# Nanobody substitutions against a RelE/ParE family toxin

The surface covered by this nanobody is a patch of β-strands and neighbouring loops, rich in aromatic and aliphatic side chains and dotted with acidic ones. It belongs to a type II toxin-antitoxin system RelE/ParE family toxin from Hyphomicrobiales, and the sequence may represent just one domain. All structures here, and all verdicts on whether binding rises, falls or holds steady, come from computation rather than measurement.

Target sequence: MLFRVRIDPAALRQIDQFATYLRSYSEVFAAEQTERLDRILRLNLGEAPRTWGFFPLIGAPYRAYLFRVGRRTQYWIVYTVDEGTRTVDILSFWNADPESFEL

Starting nanobody: QVKLQESGGGLVQPGESLTLSCAVSVRISDDFAFGWYRQAPGKQREMVASIYNPSNTYYLDSVKGRFTVSRDNTKNTVKLQMNSLKPEDTAIYYCNAVRRKGNKMSLYWGQGTQVTVSS

Predicted complex (target, then binder):
Amino acid sequence: MLFRVRIDPAALRQIDQFATYLRSYSEVFAAEQTERLDRILRLNLGEAPRTWGFFPLIGAPYRAYLFRVGRRTQYWIVYTVDEGTRTVDILSFWNADPESFEL
Amino acid sequence: QVKLQESGGGLVQPGESLTLSCAVSVRISDDFAFGWYRQAPGKQREMVASIYNPSNTYYLDSVKGRFTVSRDNTKNTVKLQMNSLKPEDTAIYYCNAVRRKGNKMSLYWGQGTQVTVSS
Repeated sequence: MLFRVRIDPAALRQIDQFATYLRSYSEVFAAEQTERLDRILRLNLGEAPRTWGFFPLIGAPYRAYLFRVGRRTQYWIVYTVDEGTRTVDILSFWNADPESFEL
Repeated sequence: QVKLQESGGGLVQPGESLTLSCAVSVRISDDFAFGWYRQAPGKQREMVASIYNPSNTYYLDSVKGRFTVSRDNTKNTVKLQMNSLKPEDTAIYYCNAVRRKGNKMSLYWGQGTQVTVSS
């Protein structure tokens, strides 16, 4: 049984900005990446949301999926999982280089 | 450079309330997520509350229903309302922040404020 996936308005705005950025270079590439992102959110996170580990900066309860675009561009999908309601909340979609974390 | 400064700690009796504030030295935006942690002597630091987005909060089970975290971007503050305080809540309370700027993420900690609930 799938988890219900909800997208926080902030994450939705960030995804829209991502799509707009990609369209400025290629409509076809933007469509491909946004379809792939939609599949990850609906299917991968909907089916097995605990497969991915915790977001390094904060830790539990926040999990992170690393969405890669090409060889060098990475986006963190930060989300939470509620087992009782079987719900995944997508909280942010951030372009971030893992090596740029400051502690 | 982001600096966090906690205030509002003190000595109270069981059942009383306190409001902790965390002043942020820069304008708060959607690029910030905030948390409140506490550490009692001889114990590990634990997250008691966090506010990732204005509408998404998390609470430690033992404080759920008693503590409320909030943020005010216009006043550059994060607050922790603590009601029905118990001796077990005695600890140093720390504010922290995660900030995204460009493609860089940074973690910041405040210096802490003492909360003491008399037994």

Numbering runs sequentially along each chain, without an antibody scheme. Residues belong to the nanobody unless marked as the target's. Each design is built on and compared with the working design, the best so far.

## D31->M and S106->Y

What happens with methionine at 31 in CDR1 and tyrosine at 106 in CDR3?

The design is predicted to bind worse. S106 hydrogen-bonds to target E102, whereas tyrosine only rests against it, and position 31 makes no lasting contact either way. Y52 also loses packing on target I58 and S92, and N53 on target D8. The starting sequence remains the working design.

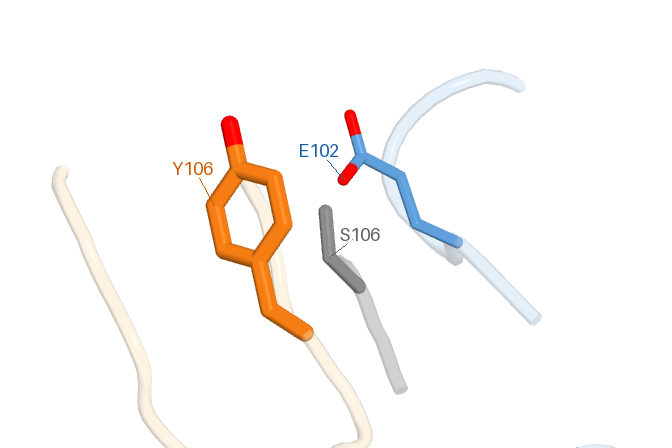
S106->Y beside target E102, with the old side chain gray, the new one orange and the target's residues blue. Only one of the repeated predictions is pictured each time, with dashes for its possible hydrogen bonds; a bond that most other predictions lack is treated as absent in the text.

## Y58->R and V98->T

How does the nanobody fare with arginine at 58 in CDR2 and threonine at 98 in CDR3?

Predicted binding is weaker, and the pose is uncertain. Y58 lies against target P61 and V98 against target I58. Both nonpolar contacts may be poorly served by more polar replacements, and neither is kept.

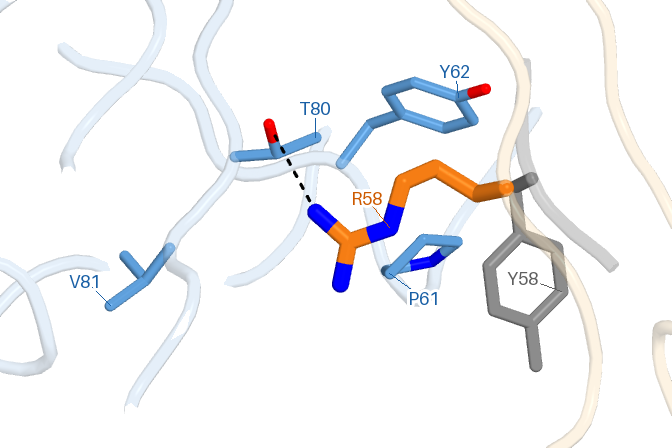
Y58->R with target P61, Y62, T80 and V81.

## N56->Y and G102->N

What follows from tyrosine at 56 in CDR2 and asparagine at 102 in CDR3?

The pair is expected to enhance affinity and enters the working design. N56 packs only against target L91, but tyrosine spreads across target Y62, T80, D89 and L91 and hydrogen-bonds to T80. G102 grazes target N95, while N102 has no persistent partner. The ring is therefore the likelier contributor, though it is not tested alone.

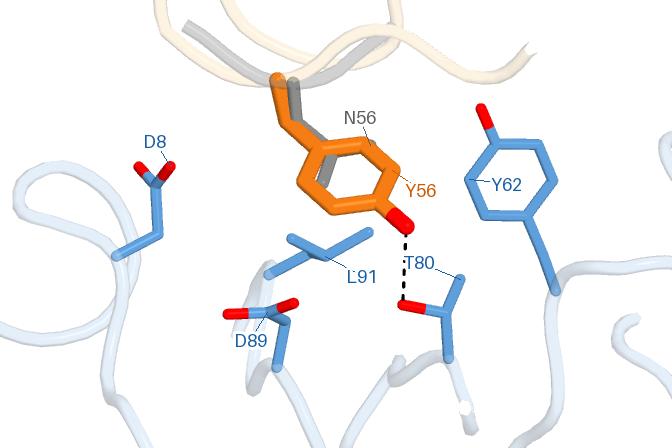
N56->Y with target D8, Y62, T80, D89 and L91.

## N53->I and N103->L

What if these asparagines, in CDR2 and CDR3 respectively, become aliphatic?

By the model, the nanobody is far less likely to bind, so both asparagines stay. N53 hydrogen-bonds to target D8 and the backbone of target L91; isoleucine, lacking an amide, merely brushes D8. N103 packs on target N95 and makes a backbone hydrogen bond to target S100, while leucine has only a backbone bond with N95. V98 also leaves target I58, and K104 loses its salt bridge with target E102.

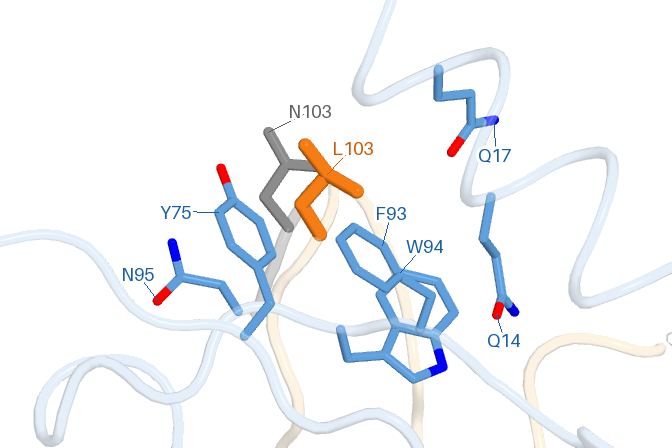
N103->L near target F93, W94 and N95, with the old binder laid onto the new pose.

## S55->I and K104->T

What is the effect of isoleucine at 55 in CDR2 with threonine at 104 in CDR3?

Predicted binding is much weaker, and no reliable pose emerges. Isoleucine cannot supply the hydrogen bond from S55 to target D8, and threonine cannot form the salt bridge from K104 to target E102. Either loss could matter, and the working design stands.

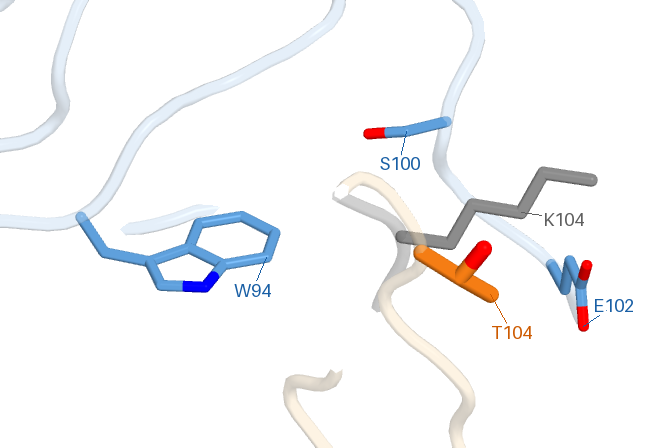
K104->T near target W94, S100 and E102, laid onto the earlier design's pose.

## Y58->V and S106->H

How do valine at 58 in CDR2 and histidine at 106 in CDR3 compare?

They are expected to reduce affinity and are dropped. Valine still meets target P61, but histidine loses serine's hydrogen bond to target E102. Y56 gains a bond to target D89 while leaving target Y62, and the S55 bond to target D8 and K104 salt bridge to target E102 disappear.

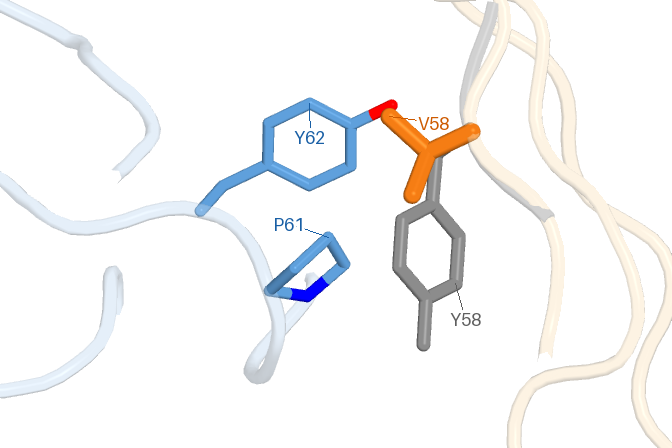
Y58->V beside target P61 and Y62.

## N53->K and Y58->M

What do lysine at 53 and methionine at 58 do in CDR2?

This design is predicted to bind far worse and cannot be placed with confidence. Lysine might seem suited to the acidic target D8, but it probably cannot mimic the short amide that also bonds to the backbone of target L91. Methionine meanwhile removes the ring lying on target P61. Neither carries forward.

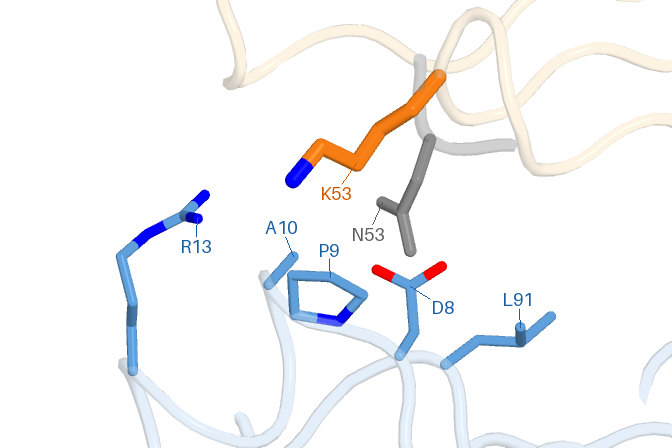
N53->K near target D8, R13 and L91, laid onto the earlier design's pose.

## Y56->I and S106->Y

What comes of isoleucine at 56 in CDR2 and tyrosine at 106 in CDR3?

Expected affinity falls sharply, leaving the working design unchanged. No dependable pose is found. Isoleucine lacks the broad ring of Y56 and the hydroxyl that can bond to target T80, and the serine that bonds to target E102 is gone too.

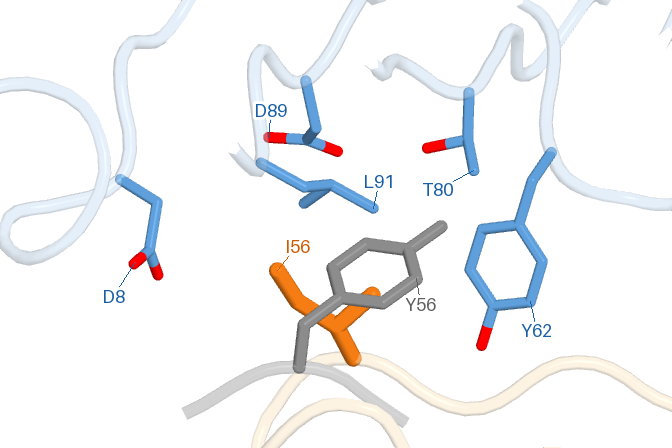
Y56->I with target D8, Y62, T80, D89 and L91.

## Y52->W and S55->K

How does CDR2 respond to tryptophan at 52 and lysine at 55?

The model finds binding far less likely, with no settled pose, and both are discarded. Y52 nestles among target I58, Y62, V78, L91 and S92 and hydrogen-bonds to S92. Tryptophan may be too bulky there, and lysine too long to replace the serine bond to target D8.

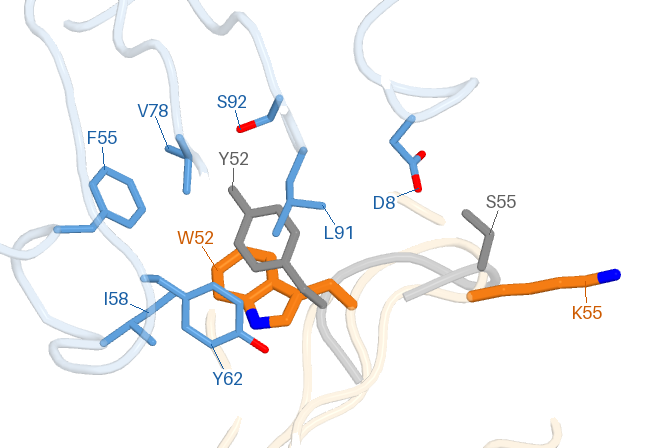
Y52->W and S55->K near target D8, I58, Y62, V78, L91 and S92, laid onto the earlier design's pose.

## S50->D and V98->L

What happens with aspartate at 50 in CDR2 and leucine at 98 in CDR3?

The nanobody is predicted to bind better, and both join the working design. Aspartate preserves serine's packing and hydrogen bond with target Y62. Leucine keeps target I58 and also reaches target F55, plausibly covering this hydrophobic loop more fully. Framework M47 now meets target I58, and N103 and K104 gain backbone hydrogen bonds to target N95 and W94, respectively. The two substitutions' shares cannot be separated.

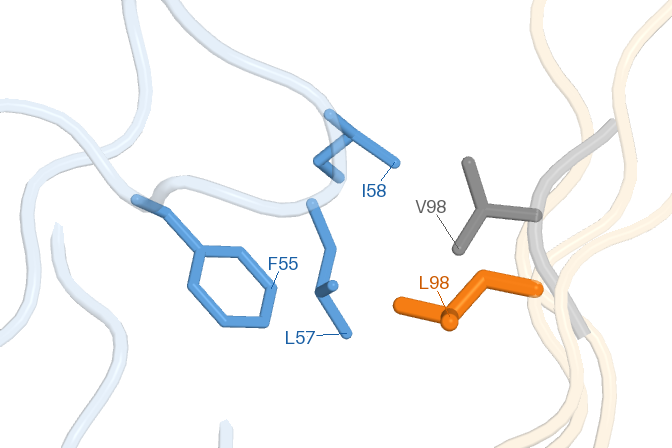
V98->L with target F55, L57 and I58.

## Y56->T and R100->L

What about threonine at 56 in CDR2 with leucine at 100 in CDR3?

Much weaker binding is predicted, without a trustworthy pose, so neither is adopted. Threonine has a hydroxyl but is probably too short to span target Y62, T80, D89 and L91. Leucine also removes the arginine that lies against target W94.

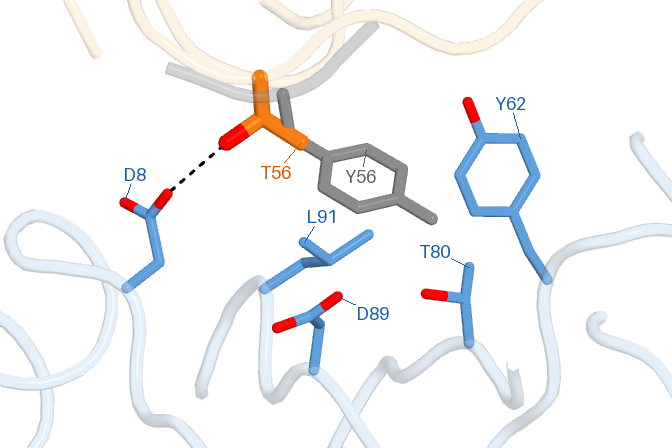
Y56->T with target D8, Y62, T80, D89 and L91.

## D50->L and N103->T

How do leucine at 50 in CDR2 and threonine at 103 in CDR3 perform?

They are expected to reduce affinity greatly and are set aside. Leucine packs on target P61 and Y62 but cannot hydrogen-bond to Y62, and threonine holds target N95 only through the backbone. The pose shifts, pairing D31 with target R13 and Y52 with target T80, while framework Y37 and M47 lose their hold on target I58.

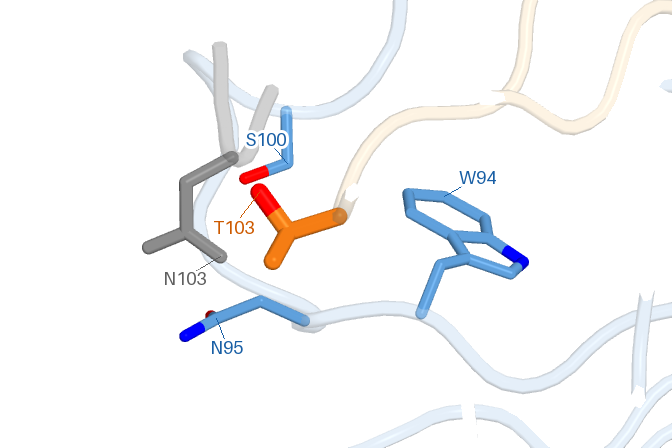
N103->T near target W94, N95 and S100.

## L98->V and K101->R

What results from valine at 98 and arginine at 101, both in CDR3?

The design is predicted to bind much worse, so L98 and K101 remain. Valine retains target I58 but loses target F55, and either basic residue only skims target W94. Y37 and M47 release target I58, and M105 leaves target W76. The shorter side chain at 98 is the likelier cause.

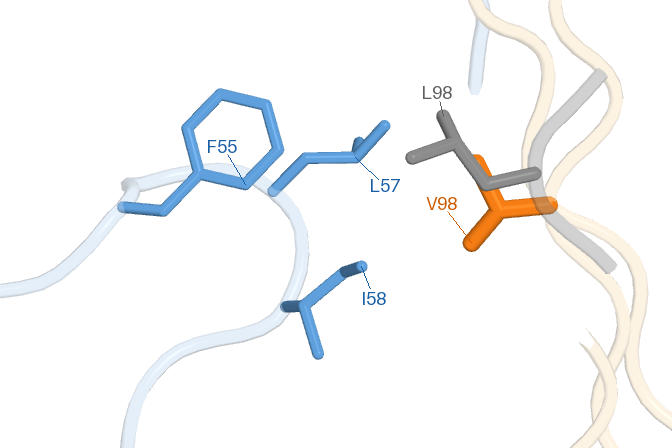
L98->V with target F55, L57 and I58.

## D50->M and N53->H

What if CDR2 carries methionine at 50 and histidine at 53?

Binding is far less likely by the model, which offers no convincing pose. Methionine gives up the carboxylate that bonds to target Y62, and histidine may not fit where asparagine links target D8 and L91. The working design keeps both original residues.

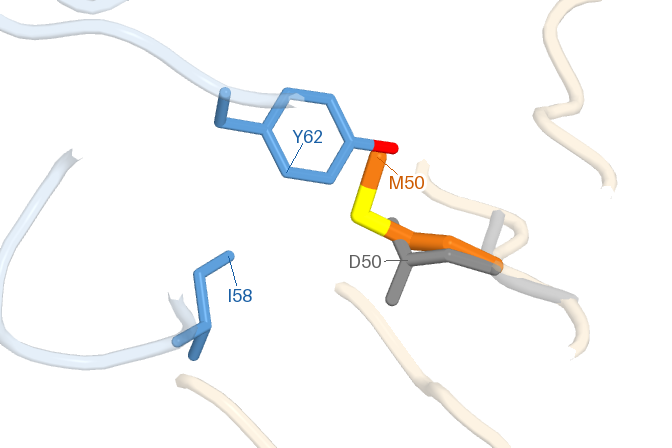
D50->M near target I58 and Y62, laid onto the earlier design's pose.

## N53->Y and K104->R

How does tyrosine at 53 in CDR2 combine with arginine at 104 in CDR3?

Predicted binding is far weaker, the pose is unresolved, and neither is retained. Arginine preserves the charge of K104, which sits against target S100 with a backbone bond to target W94. Replacing the small amide beside target D8 with a large ring seems more disruptive, though the pairing leaves this unproven.

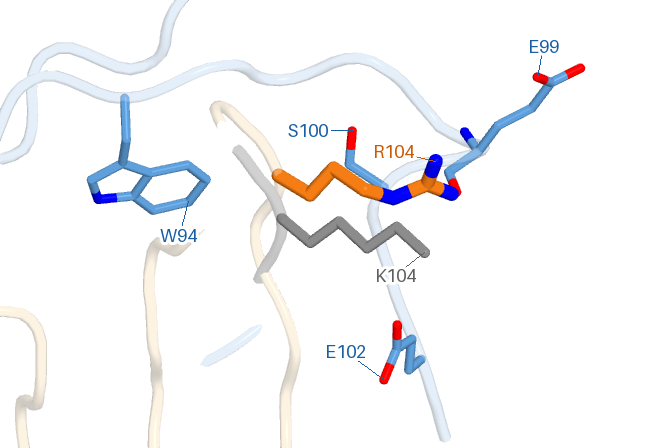
K104->R with target W94, E99, S100 and E102.

## D50->G and Y52->R

What do glycine at 50 and arginine at 52 bring to CDR2?

A large loss of affinity is expected, and the model cannot dock the design reliably. Glycine has no side chain to bond to target Y62. Arginine would put a charge among target I58, V78 and L91, probably a poor exchange for tyrosine. Both are left behind.

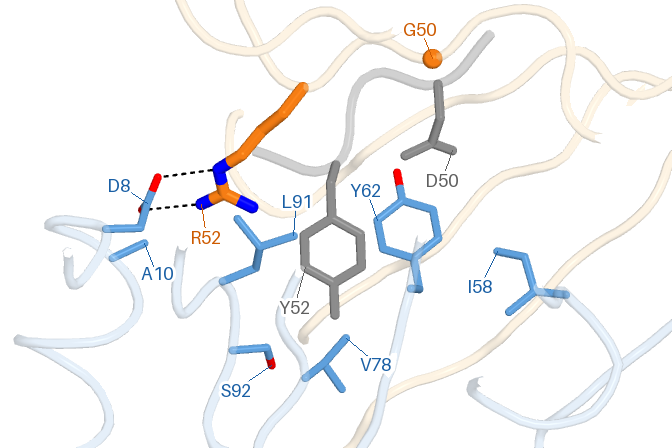
Y52->R and D50->G with target I58, Y62, V78, L91 and S92.

## L98->F and K104->D

What is the outcome of phenylalanine at 98 and aspartate at 104 in CDR3?

The pair is predicted to bind worse and is not kept. Phenylalanine adds target L57 to F55 and I58, and N103 gains contacts with target A96 and D97. However, aspartate only grazes target W94 and brings negative charge toward an acidic tail. Y37 and M47 also lose target I58, and N53 its packing on target D8. Either substitution could be responsible.

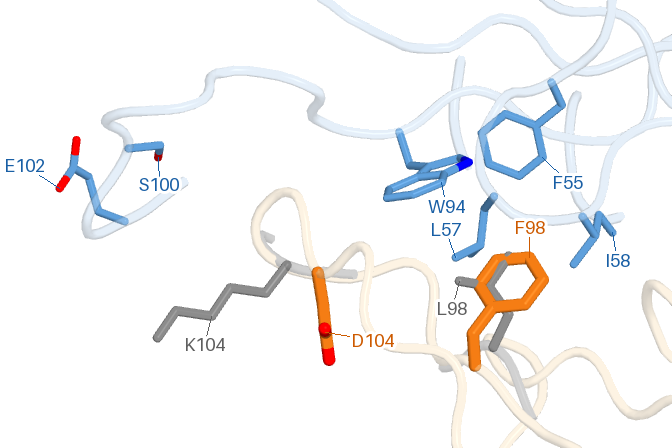
L98->F and K104->D with target F55, L57, I58, W94, S100 and E102.

## Y56->I and Y108->L

What happens when these tyrosines, in CDR2 and CDR3 respectively, become aliphatic?

By the model, this nanobody is much less likely to bind, and both tyrosines stay. I56 only brushes target R6, D8, D89 and L91, without the bond to target T80. Y108 has just a glancing contact with target E102 to lose, so position 56 probably matters more. M47 slides from target I58 and Y62 to target P61, which Y58 vacates.

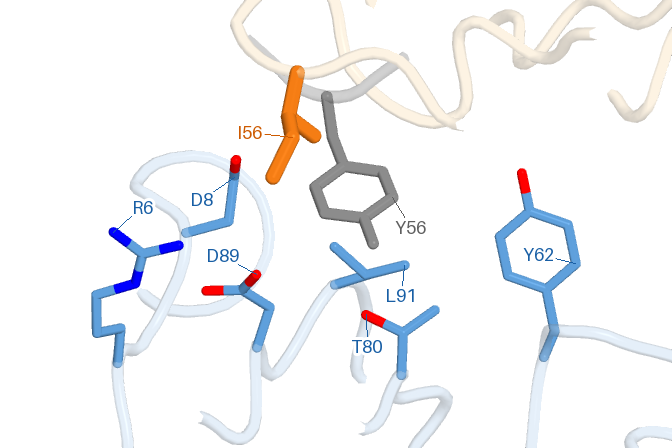
Y56->I with target R6, D8, Y62, T80, D89 and L91.

## N102->G and L107->Q

How does CDR3 fare with glycine at 102 and glutamine at 107?

The design is predicted to bind far worse, with no credible pose, and the working design holds. N102 hardly meets target W94, and L107 bonds to target E102 through backbone atoms that glutamine also has. These contacts do not explain the result.

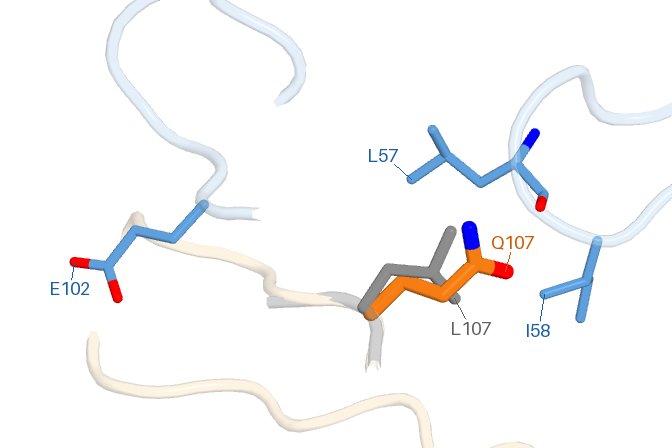
L107->Q near target L57, I58 and E102, laid onto the earlier design's pose.

## The resulting nanobody

The best design carries S50->D, N56->Y, V98->L and G102->N. It is predicted to bind far better than the starting nanobody, with moderate confidence in the modelled interface.

Final sequence: QVKLQESGGGLVQPGESLTLSCAVSVRISDDFAFGWYRQAPGKQREMVADIYNPSYTYYLDSVKGRFTVSRDNTKNTVKLQMNSLKPEDTAIYYCNALRRKNNKMSLYWGQGTQVTVSS

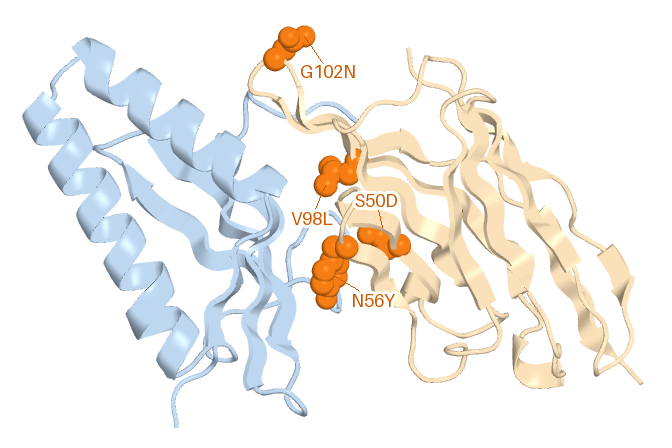
The whole final complex, with the target pale blue, the binder pale orange and side chains that differ from the start as orange spheres.

## What this target wants

Because substitutions come in pairs, each positional preference is an inference. In CDR2, the predictions favor tyrosines at 52 and 56, whose rings cover the surface around target Y62 and L91 while bonding to target S92 and T80, respectively. They also favor tyrosine at 58 against target P61 and small polar side chains nearby: aspartate at 50 for target Y62, and asparagine at 53 and serine at 55 for target D8.

In CDR3, the predictions favor leucine at 98 against target F55 and I58, with framework Y37 and M47 also holding target I58. R100, N103, K104, M105 and L107 line the stretch from target W94 to E102, largely through packing and backbone bonds. M105, never varied, supplies hydrophobic contact with target F55, L57, W76 and W94.

The predictions argue against replacing the CDR2 tyrosines, putting bulky or nonpolar residues at 50, 53 or 55, shortening L98, or exchanging N103, K104 or S106 for the alternatives tried. An added contact is not enough: the favored designs extend their packing while preserving the CDR2 hydrogen bonds and the hold on target I58.